The surface this binder covers is mostly helical, a patch of hydrophobic and amide side chains bordered by charged ones and extending onto nearby loops. It belongs to a DUF5062 domain-containing protein from Agarivorans.

The target sequence, possibly one domain of that protein, is: MKKYKHEAQLLKKALQIGEVYALQRGFAKFPPGISEKDKVEALYMLLAEDKRLTPLPKDKITGPEMRHKLVLWLANQLPKDHELLDG

Our starting design, a 90-residue minibinder, is: MSKIEILKQILFEVGKEVMGDVLSEETIKEIAENVKNAYEFGDEPYEDAIIFFAAVATNGAAYENGVSEEKQDELQEEFYKRVKKRLAEQ

Backbone model:
Amino acid sequence: MKKYKHEAQLLKKALQIGEVYALQRGFAKFPPGISEKDKVEALYMLLAEDKRLTPLPKDKITGPEMRHKLVLWLANQLPKDHELLDG
Amino acid sequence: MSKIEILKQILFEVGKEVMGDVLSEETIKEIAENVKNAYEFGDEPYEDAIIFFAAVATNGAAYENGVSEEKQDELQEEFYKRVKKRLAEQ
């Protein structure tokens, strides 16, 4: 499993870009105060449904695994020389 | 023209150049108009708008036309290359 030096920063950007992706797909803005856990789950499920990431096996759908999938999704879309990909 | 409007125009023009064979012009225009949403949510609004466009356009191409992961990577690399060039010319 590939691991990035800046995984926390990648996750933050993944949630930001993922939220915009959800808006473009016609979903409402997340409510103010939504937990990171709930945002991660919602965005993971949306991207998996849209076939933008390979879904986890049902017994492996955990918070840490979903976060890592979002990190990989974002990392694959950054310019290859992006500073967050150092590692 | 405002900074965001210049960016939207560049993204629209480059999007058509790179992805016009795999996305309709209407889809590319819609994505460009929605760039403002990335501008509102991101810590780095200019960069996040560009990343948003790249992500949504290549995901849209895959959804609409079955474009492979390899092709998506090629489109993204070309898109970033041309956007970077256009921004440097501003």
């Amino acid at each position: 499993m590939k691991k990035y030096k800046h995984e926390a920063q990648l996750l933050k950007k993944a949630l930001q870009i993922g939220e915009v992706y959800a808006l473009q797909r016609g979903f409402a803005k997340f409510p103010p105060g939504i937990s990171e856990k709930d945002k991660v789950e919602a965005l993971y499920m949306l991207l998996a449904e849209d076939k933008r990431l390979t879904p986890l096996p049902k017994d492996k759908i955990t918070g840490p695994e979903m976060r890592h999938k979002l990190v990989l999704w974002l990392a694959n879309q950054l310019p290859k020389d992006h500073e967050l990909l150092d590692g | 023209m405002s900074k965001i409007e210049i960016l939207k125009q560049i993204l629209f023009e480059v999007g058509k150049e790179v992805m016009g064979d795999v996305l309709s012009e209407e889809t590319i225009k819609e994505i460009a108009e929605n760039v403002k949403n990335a501008y509102e949510f991101g810590d780095e609004p200019y960069e996040d708008a560009i990343i948003f466009f790249a992500a949504v356009a290549t995901n849209g191409a895959a959804y609409e036309n079955g474009v492979s992961e390899e092709k998506q990577d090629e489109l993204q690399e070309e898109f970033y290359k041309r956007v970077k060039k256009r921004l440097a010319e501003q």

Every structure and binding outcome here is computed, and none is measured. The binder lays its third helix across the patch, with further contacts from helix 2, helix 4 and a loop. Each design adds a mutation to the baseline, meaning the best design so far.

Binder Glu77, on helix 4, rests against target Lys80 and forms a salt bridge with it. Does Glu77Asp make this binder stickier to the target? No, it is predicted to be about equally sticky. Aspartate is one carbon shorter but still makes the salt bridge, which may be all this position needs. The baseline stays.

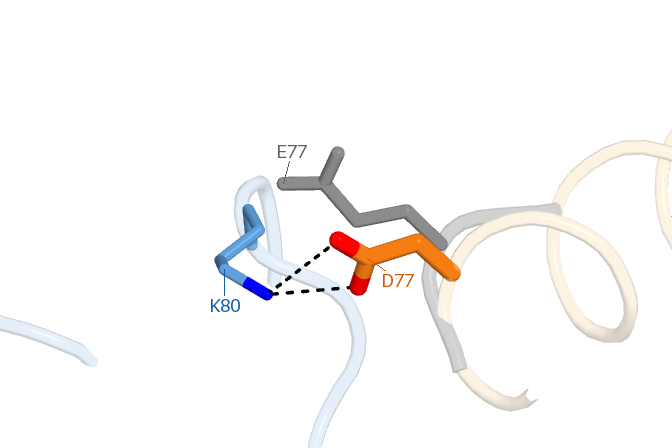
Glu77Asp beside target Lys80, with the old side chain in gray, the new one in orange and target residues in blue. Throughout, dashed lines are the polar contacts of just the one model drawn; the discussion ignores those that don't recur across predictions.

Suppose that same glutamate, paired with target Lys80, becomes a large aromatic residue. Should we expect Glu77Trp to boost binding? No, expect a decline. The variant has no reliable modelled pose, so we can only infer that losing the charge, adding bulk, or both are responsible. We keep glutamate.

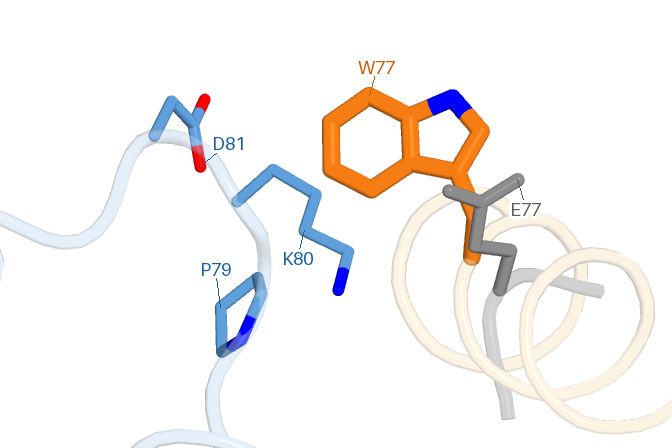
Glu77Trp with target Pro79, Lys80 and Asp81.

One turn along, binder Tyr80 lies against target Leu78 and Pro79 and hydrogen-bonds to the backbone of target Gln77. What is your verdict on Tyr80Gln: a help, a hindrance, or neither? A hindrance, by prediction, so tyrosine stays. No trustworthy arrangement of the complex emerges. Glutamine can form hydrogen bonds, but it probably cannot replace a broad ring against those nonpolar side chains.

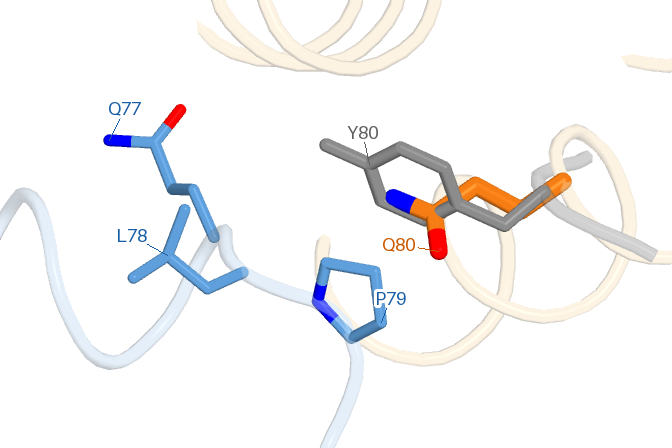
Tyr80Gln with target Gln77, Leu78 and Pro79.

On helix 3, binder Ala55 touches target Gln77. Does Ala55His leave affinity intact? No, predicted affinity drops steeply, and we keep alanine. The binder cannot be placed with confidence, but a plausible reading is that an imidazole ring is too large for a space suited to a methyl group.

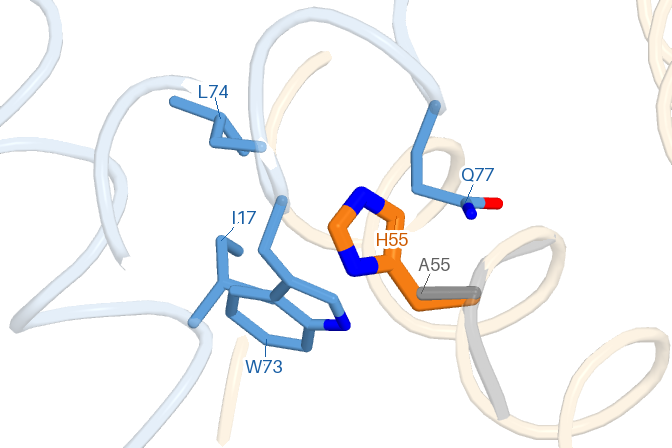
Ala55His among target Ile17, Trp73, Leu74 and Gln77.

Binder Lys84, late in helix 4, only grazes target Asp81. Would ordering Lys84Asn give us a better binder than we have now? No, an equivalent one is predicted. Asparagine makes no consistent contact with the target, suggesting that the lysine contributes little despite the opposite charge nearby. The baseline is unchanged.

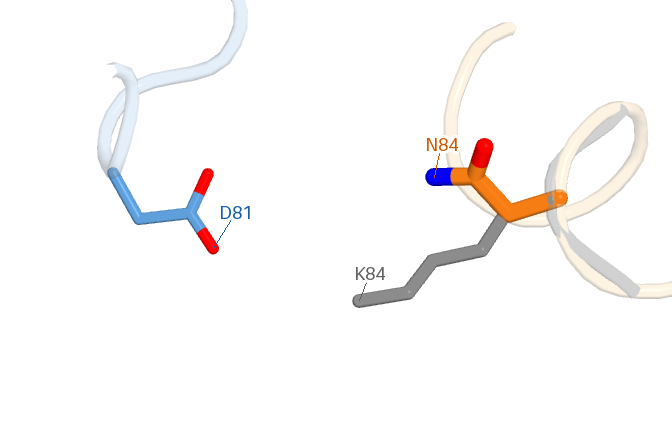
Lys84Asn near target Asp81.

Also on helix 4, binder Gln76 leans on target Gln77. Does Gln76Arg make the binder stickier? Yes, far stickier in the prediction, and this design becomes the baseline. Arginine leans on the same residue, so the local contact alone does not explain the gain. Elsewhere, binder Ile31 now meets target Gln24, binder Phe52 meets target Gln16, and binder Ile51 trades target Ile17 for Pro79. The whole binder may be settling differently.

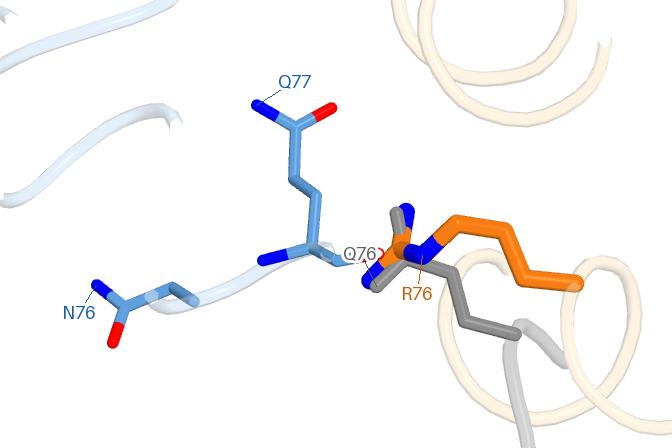
Gln76Arg with target Asn76 and Gln77.

In this new baseline, binder Ala55 sits against target Ile17. Should we expect Ala55His to boost binding now? No, expect a large decline. This time histidine contacts target Trp73 and Gln77 and even hydrogen-bonds to the latter. Those contacts apparently fail to repay the cost of fitting a bigger, more polar group into the interface. Alanine stays.

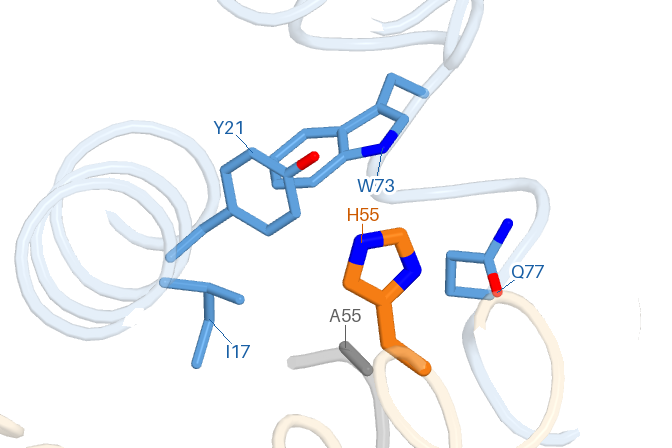
Ala55His with target Ile17, Tyr21, Trp73 and Gln77.

Binder Phe52, on helix 3, presses against target Gln16 and Ile17. How would you judge Phe52Ala: a help, a hindrance, or neither? A predicted help, and we carry it forward. Alanine still touches target Ile17, which binder Ile51 regains and binder Ala55 loses. Binder Glu47 gains a salt bridge to target Lys13 and contact with target His82. Perhaps removing the ring lets the helix seat more comfortably.

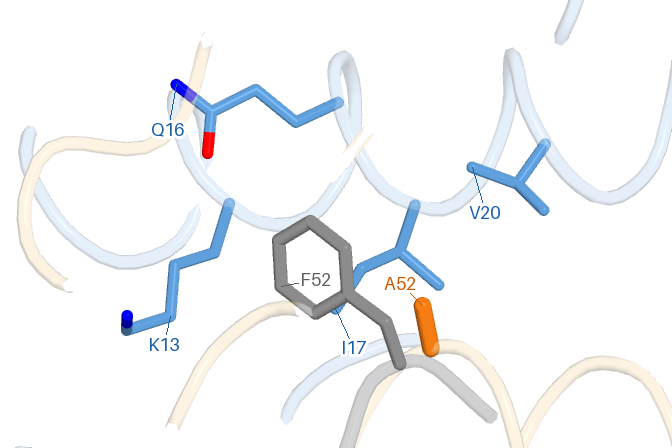
Phe52Ala with target Lys13, Gln16, Ile17 and Val20.

On helix 2, binder Phe41 now just brushes target Gln16. Does Phe41Trp leave affinity intact? Yes, computed affinity is intact. Tryptophan reaches target Glu19 and Lys29, and a backbone hydrogen bond links it to target Gln16. These additions may be too peripheral to matter, and the baseline keeps phenylalanine.

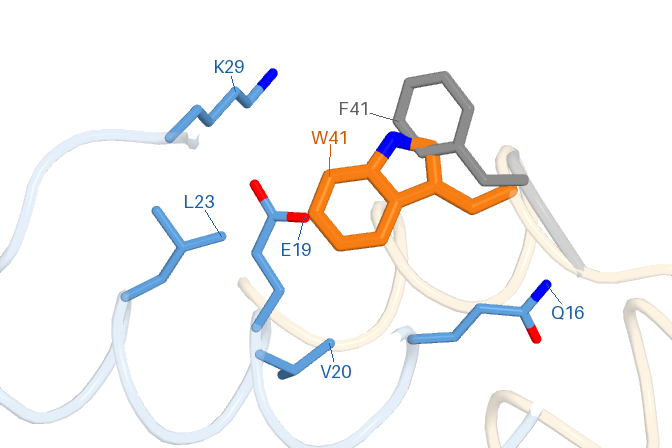
Phe41Trp with target Gln16, Glu19, Val20, Leu23 and Lys29.

Return to binder Ala55, which in the current baseline touches target Gln77. Would ordering Ala55Asp give us a better binder? No, a far worse one is predicted, and we leave it behind. Aspartate contacts target Ile17, Trp73 and Gln77. Among other shifts, binder Glu30 and Ile31 lose target Gln24, while binder Phe41 gains target Glu19 and Leu23. Burying a charge is probably costly, and taken with histidine, the result suggests a site that wants something small and nonpolar.

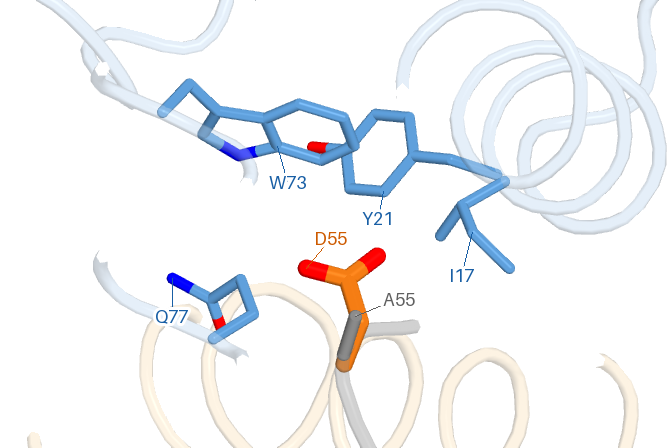
Ala55Asp among target Ile17, Tyr21, Trp73 and Gln77.

Binder Glu44, in the loop before helix 3, makes only glancing contact with target Lys13. Does Glu44Ile make the binder stickier? Yes, it is modelled as stickier, and becomes the baseline. Isoleucine settles against target Gln16. Binder Asp43 gains a backbone hydrogen bond to that glutamine and a salt bridge to target Lys29, and binder Asp48 packs against target Lys13, although binder Glu47 loses target Lys13 and His82. A nonpolar side chain seems to help this loop lie against the target.

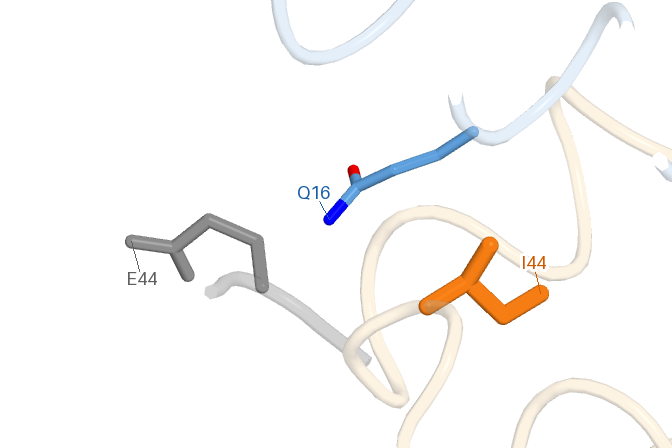
Glu44Ile beside target Gln16, with the old binder laid onto the new pose.

Binder Asn34, on helix 2, hydrogen-bonds to target Gln24. Should we expect Asn34Trp to boost binding? No, expect no change. Tryptophan replaces that bond with packing against target Leu23 and Gln24, while binder Arg76 loses a hydrogen bond it makes to target Gln77 in the baseline. Gains and losses may cancel, and asparagine stays.

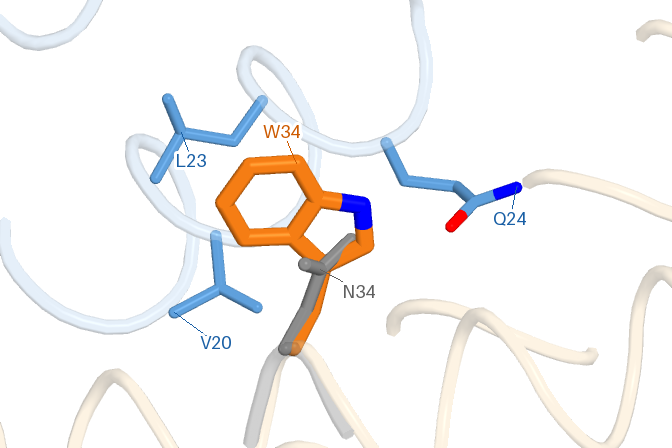
Asn34Trp with target Val20, Leu23 and Gln24.

Consider binder Asp43, with its backbone hydrogen bond to target Gln16 and salt bridge to target Lys29. Is Asp43Asn a help, a hindrance, or neither? Neither, really, according to the prediction. The neutral amide loses the salt bridge but preserves the backbone bond, so that charge pair appears dispensable. The baseline holds.

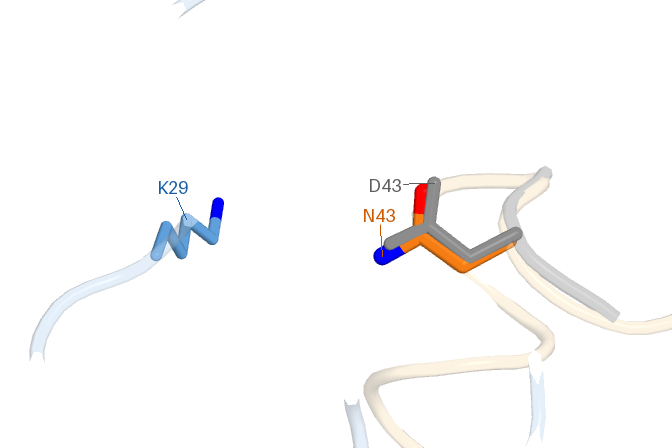
Asp43Asn near target Lys29.

Binder Tyr63, on helix 3, lies against target Arg25 and Asp50 and hydrogen-bonds to the arginine. Does Tyr63Gln leave affinity intact? Yes, predicted affinity is about the same. Glutamine touches both residues without the hydrogen bond, which suggests that neither the bond nor the ring is essential. With nothing gained, tyrosine stays.

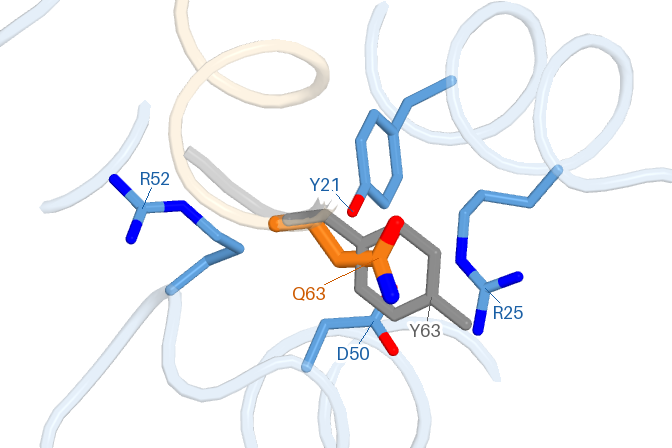
Tyr63Gln with target Tyr21, Arg25, Asp50 and Arg52.

Binder Glu69, on helix 4, forms a salt bridge with target Arg52. Would ordering Glu69Tyr give us a better binder? No, we should expect an equivalent one. Tyrosine hydrogen-bonds to the backbone of target Lys51 instead, and binder Asn59 exchanges its hydrogen bond to target Arg52 for packing. The new contacts may offset the lost ones. We keep the baseline.

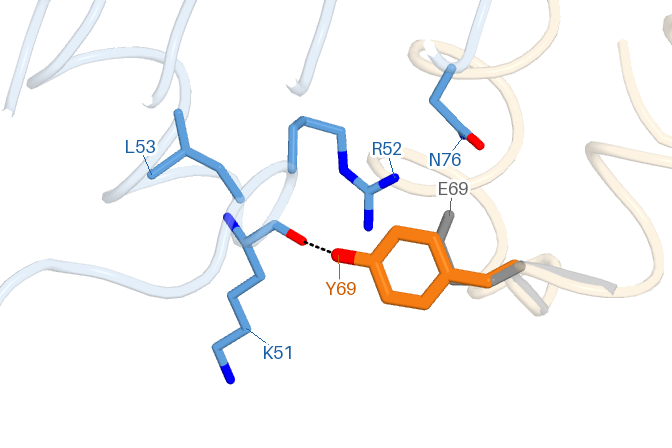
Glu69Tyr with target Lys51, Arg52, Leu53 and Asn76.

Look again at binder Tyr63, against target Arg25 and Asp50. Does Tyr63His make the binder stickier? No, it is computed to be about equally sticky and is not adopted. Like glutamine, histidine keeps both contacts and drops the hydrogen bond, so this polar spot seems to accept several shapes.

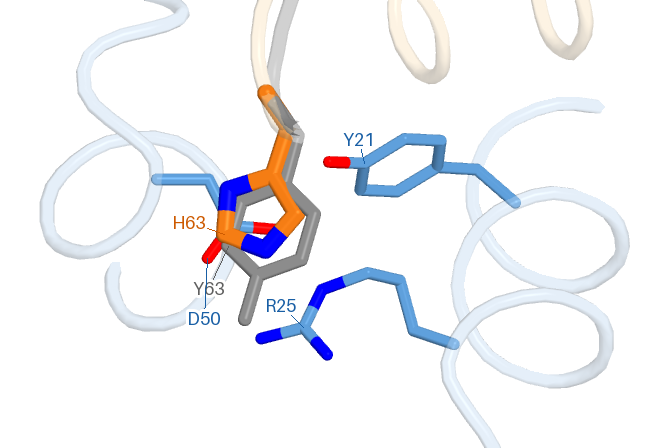
Tyr63His with target Tyr21, Arg25 and Asp50.

Binder Glu69 still pairs with target Arg52. Should we expect Glu69Trp to boost binding? No, expect little change, so glutamate remains. Tryptophan lies against that arginine, as binder Asn59 now does, while binder Ala62 loses contact with it and binder Arg76 loses its hydrogen bond to target Gln77. As with tyrosine, other contacts can apparently stand in for the salt bridge.

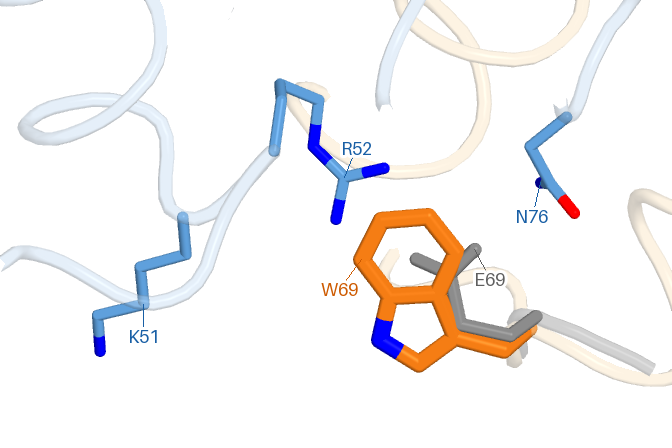
Glu69Trp with target Lys51, Arg52 and Asn76.

Binder Asn59, on helix 3, nestles against target Tyr21 and Trp73 and hydrogen-bonds to target Arg52, Trp73 and Gln77. What is your verdict on Asn59Arg: a help, a hindrance, or neither? A severe hindrance is predicted, and asparagine stays. There is no dependable pose to inspect. Arginine is probably too long to reproduce the compact amide's bonds, and it would bring a positive charge close to target Arg52.

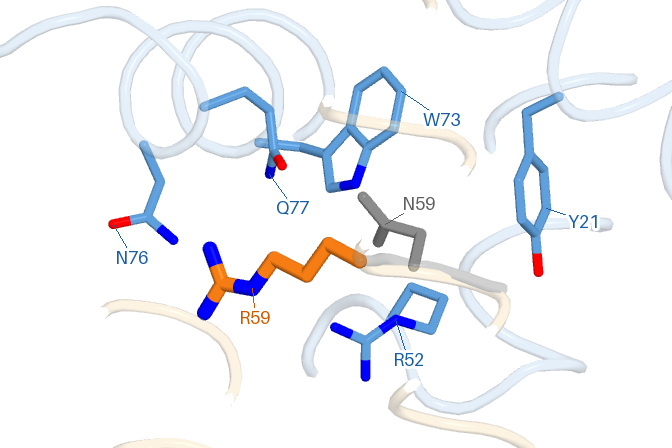
Asn59Arg laid onto the earlier design's pose, with target Tyr21, Arg52, Trp73, Asn76 and Gln77.

Next door, binder Thr58 scarcely reaches target Gln77. Does Thr58Gly leave affinity intact? Yes, modelled affinity is intact. Glycine has no lasting target contact. Target Gln77 loses its packing with binder Ala55 and its hydrogen bond with binder Arg76, while binder Asn59 gains packing against target Arg52. The threonine seems to contribute little, though removing it brings no advantage, and the baseline stands.

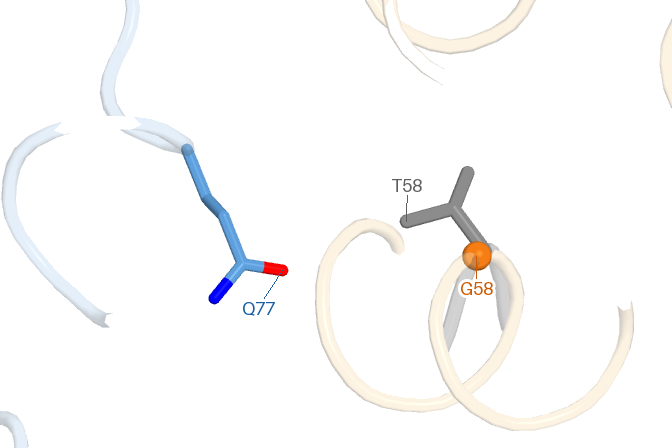
Thr58Gly near target Gln77.

The best design overall is Glu44Ile + Phe52Ala + Gln76Arg, which is predicted to bind far better than the start and has a confidently modelled interface.

Its sequence is: MSKIEILKQILFEVGKEVMGDVLSEETIKEIAENVKNAYEFGDIPYEDAIIAFAAVATNGAAYENGVSEEKQDELREEFYKRVKKRLAEQ

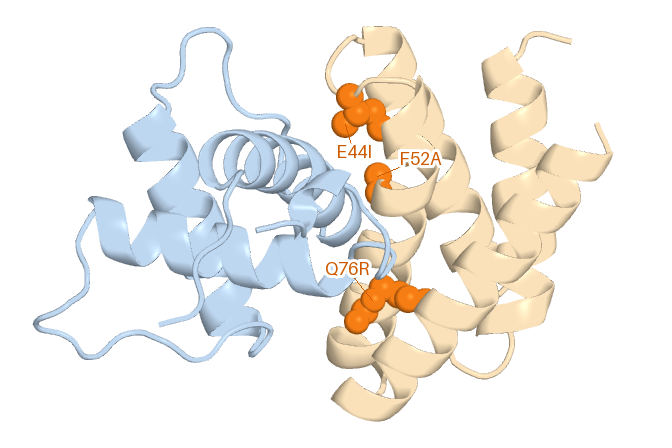
The whole final complex, with the target in pale blue, the binder in pale orange and the side chains that differ from the start as orange spheres.

So what does this target want from a binder? The predictions favor a closely fitting helix 3, with binder Ile51, Ala52 and Val56 covering target Ile17, Val20, Tyr21, Leu78 and Pro79. They prefer alanine to phenylalanine at binder position 52, and strongly prefer it to histidine or aspartate at 55. At binder position 59 they favor the short amide of asparagine, bonded to target Arg52, Trp73 and Gln77.

On the binder's helix 4, they favor arginine at 76, which in the final model hydrogen-bonds to target Gln77 and the backbone of target Asn76. Beside it they favor either acidic residue at 77, and tyrosine at 80 against target Leu78 and Pro79. In the binder's loop, isoleucine is preferred to glutamate at 44, next to target Gln16.

Binder positions 34, 41, 43, 58, 63, 69 and 84 tolerate the mutations tried without predicted gain, even where a larger ring adds contacts. The changes to avoid in the binder, as far as these predictions go, are polar bulk or charge at 55, arginine at 59, tryptophan at 77 and glutamine in place of the ring at 80.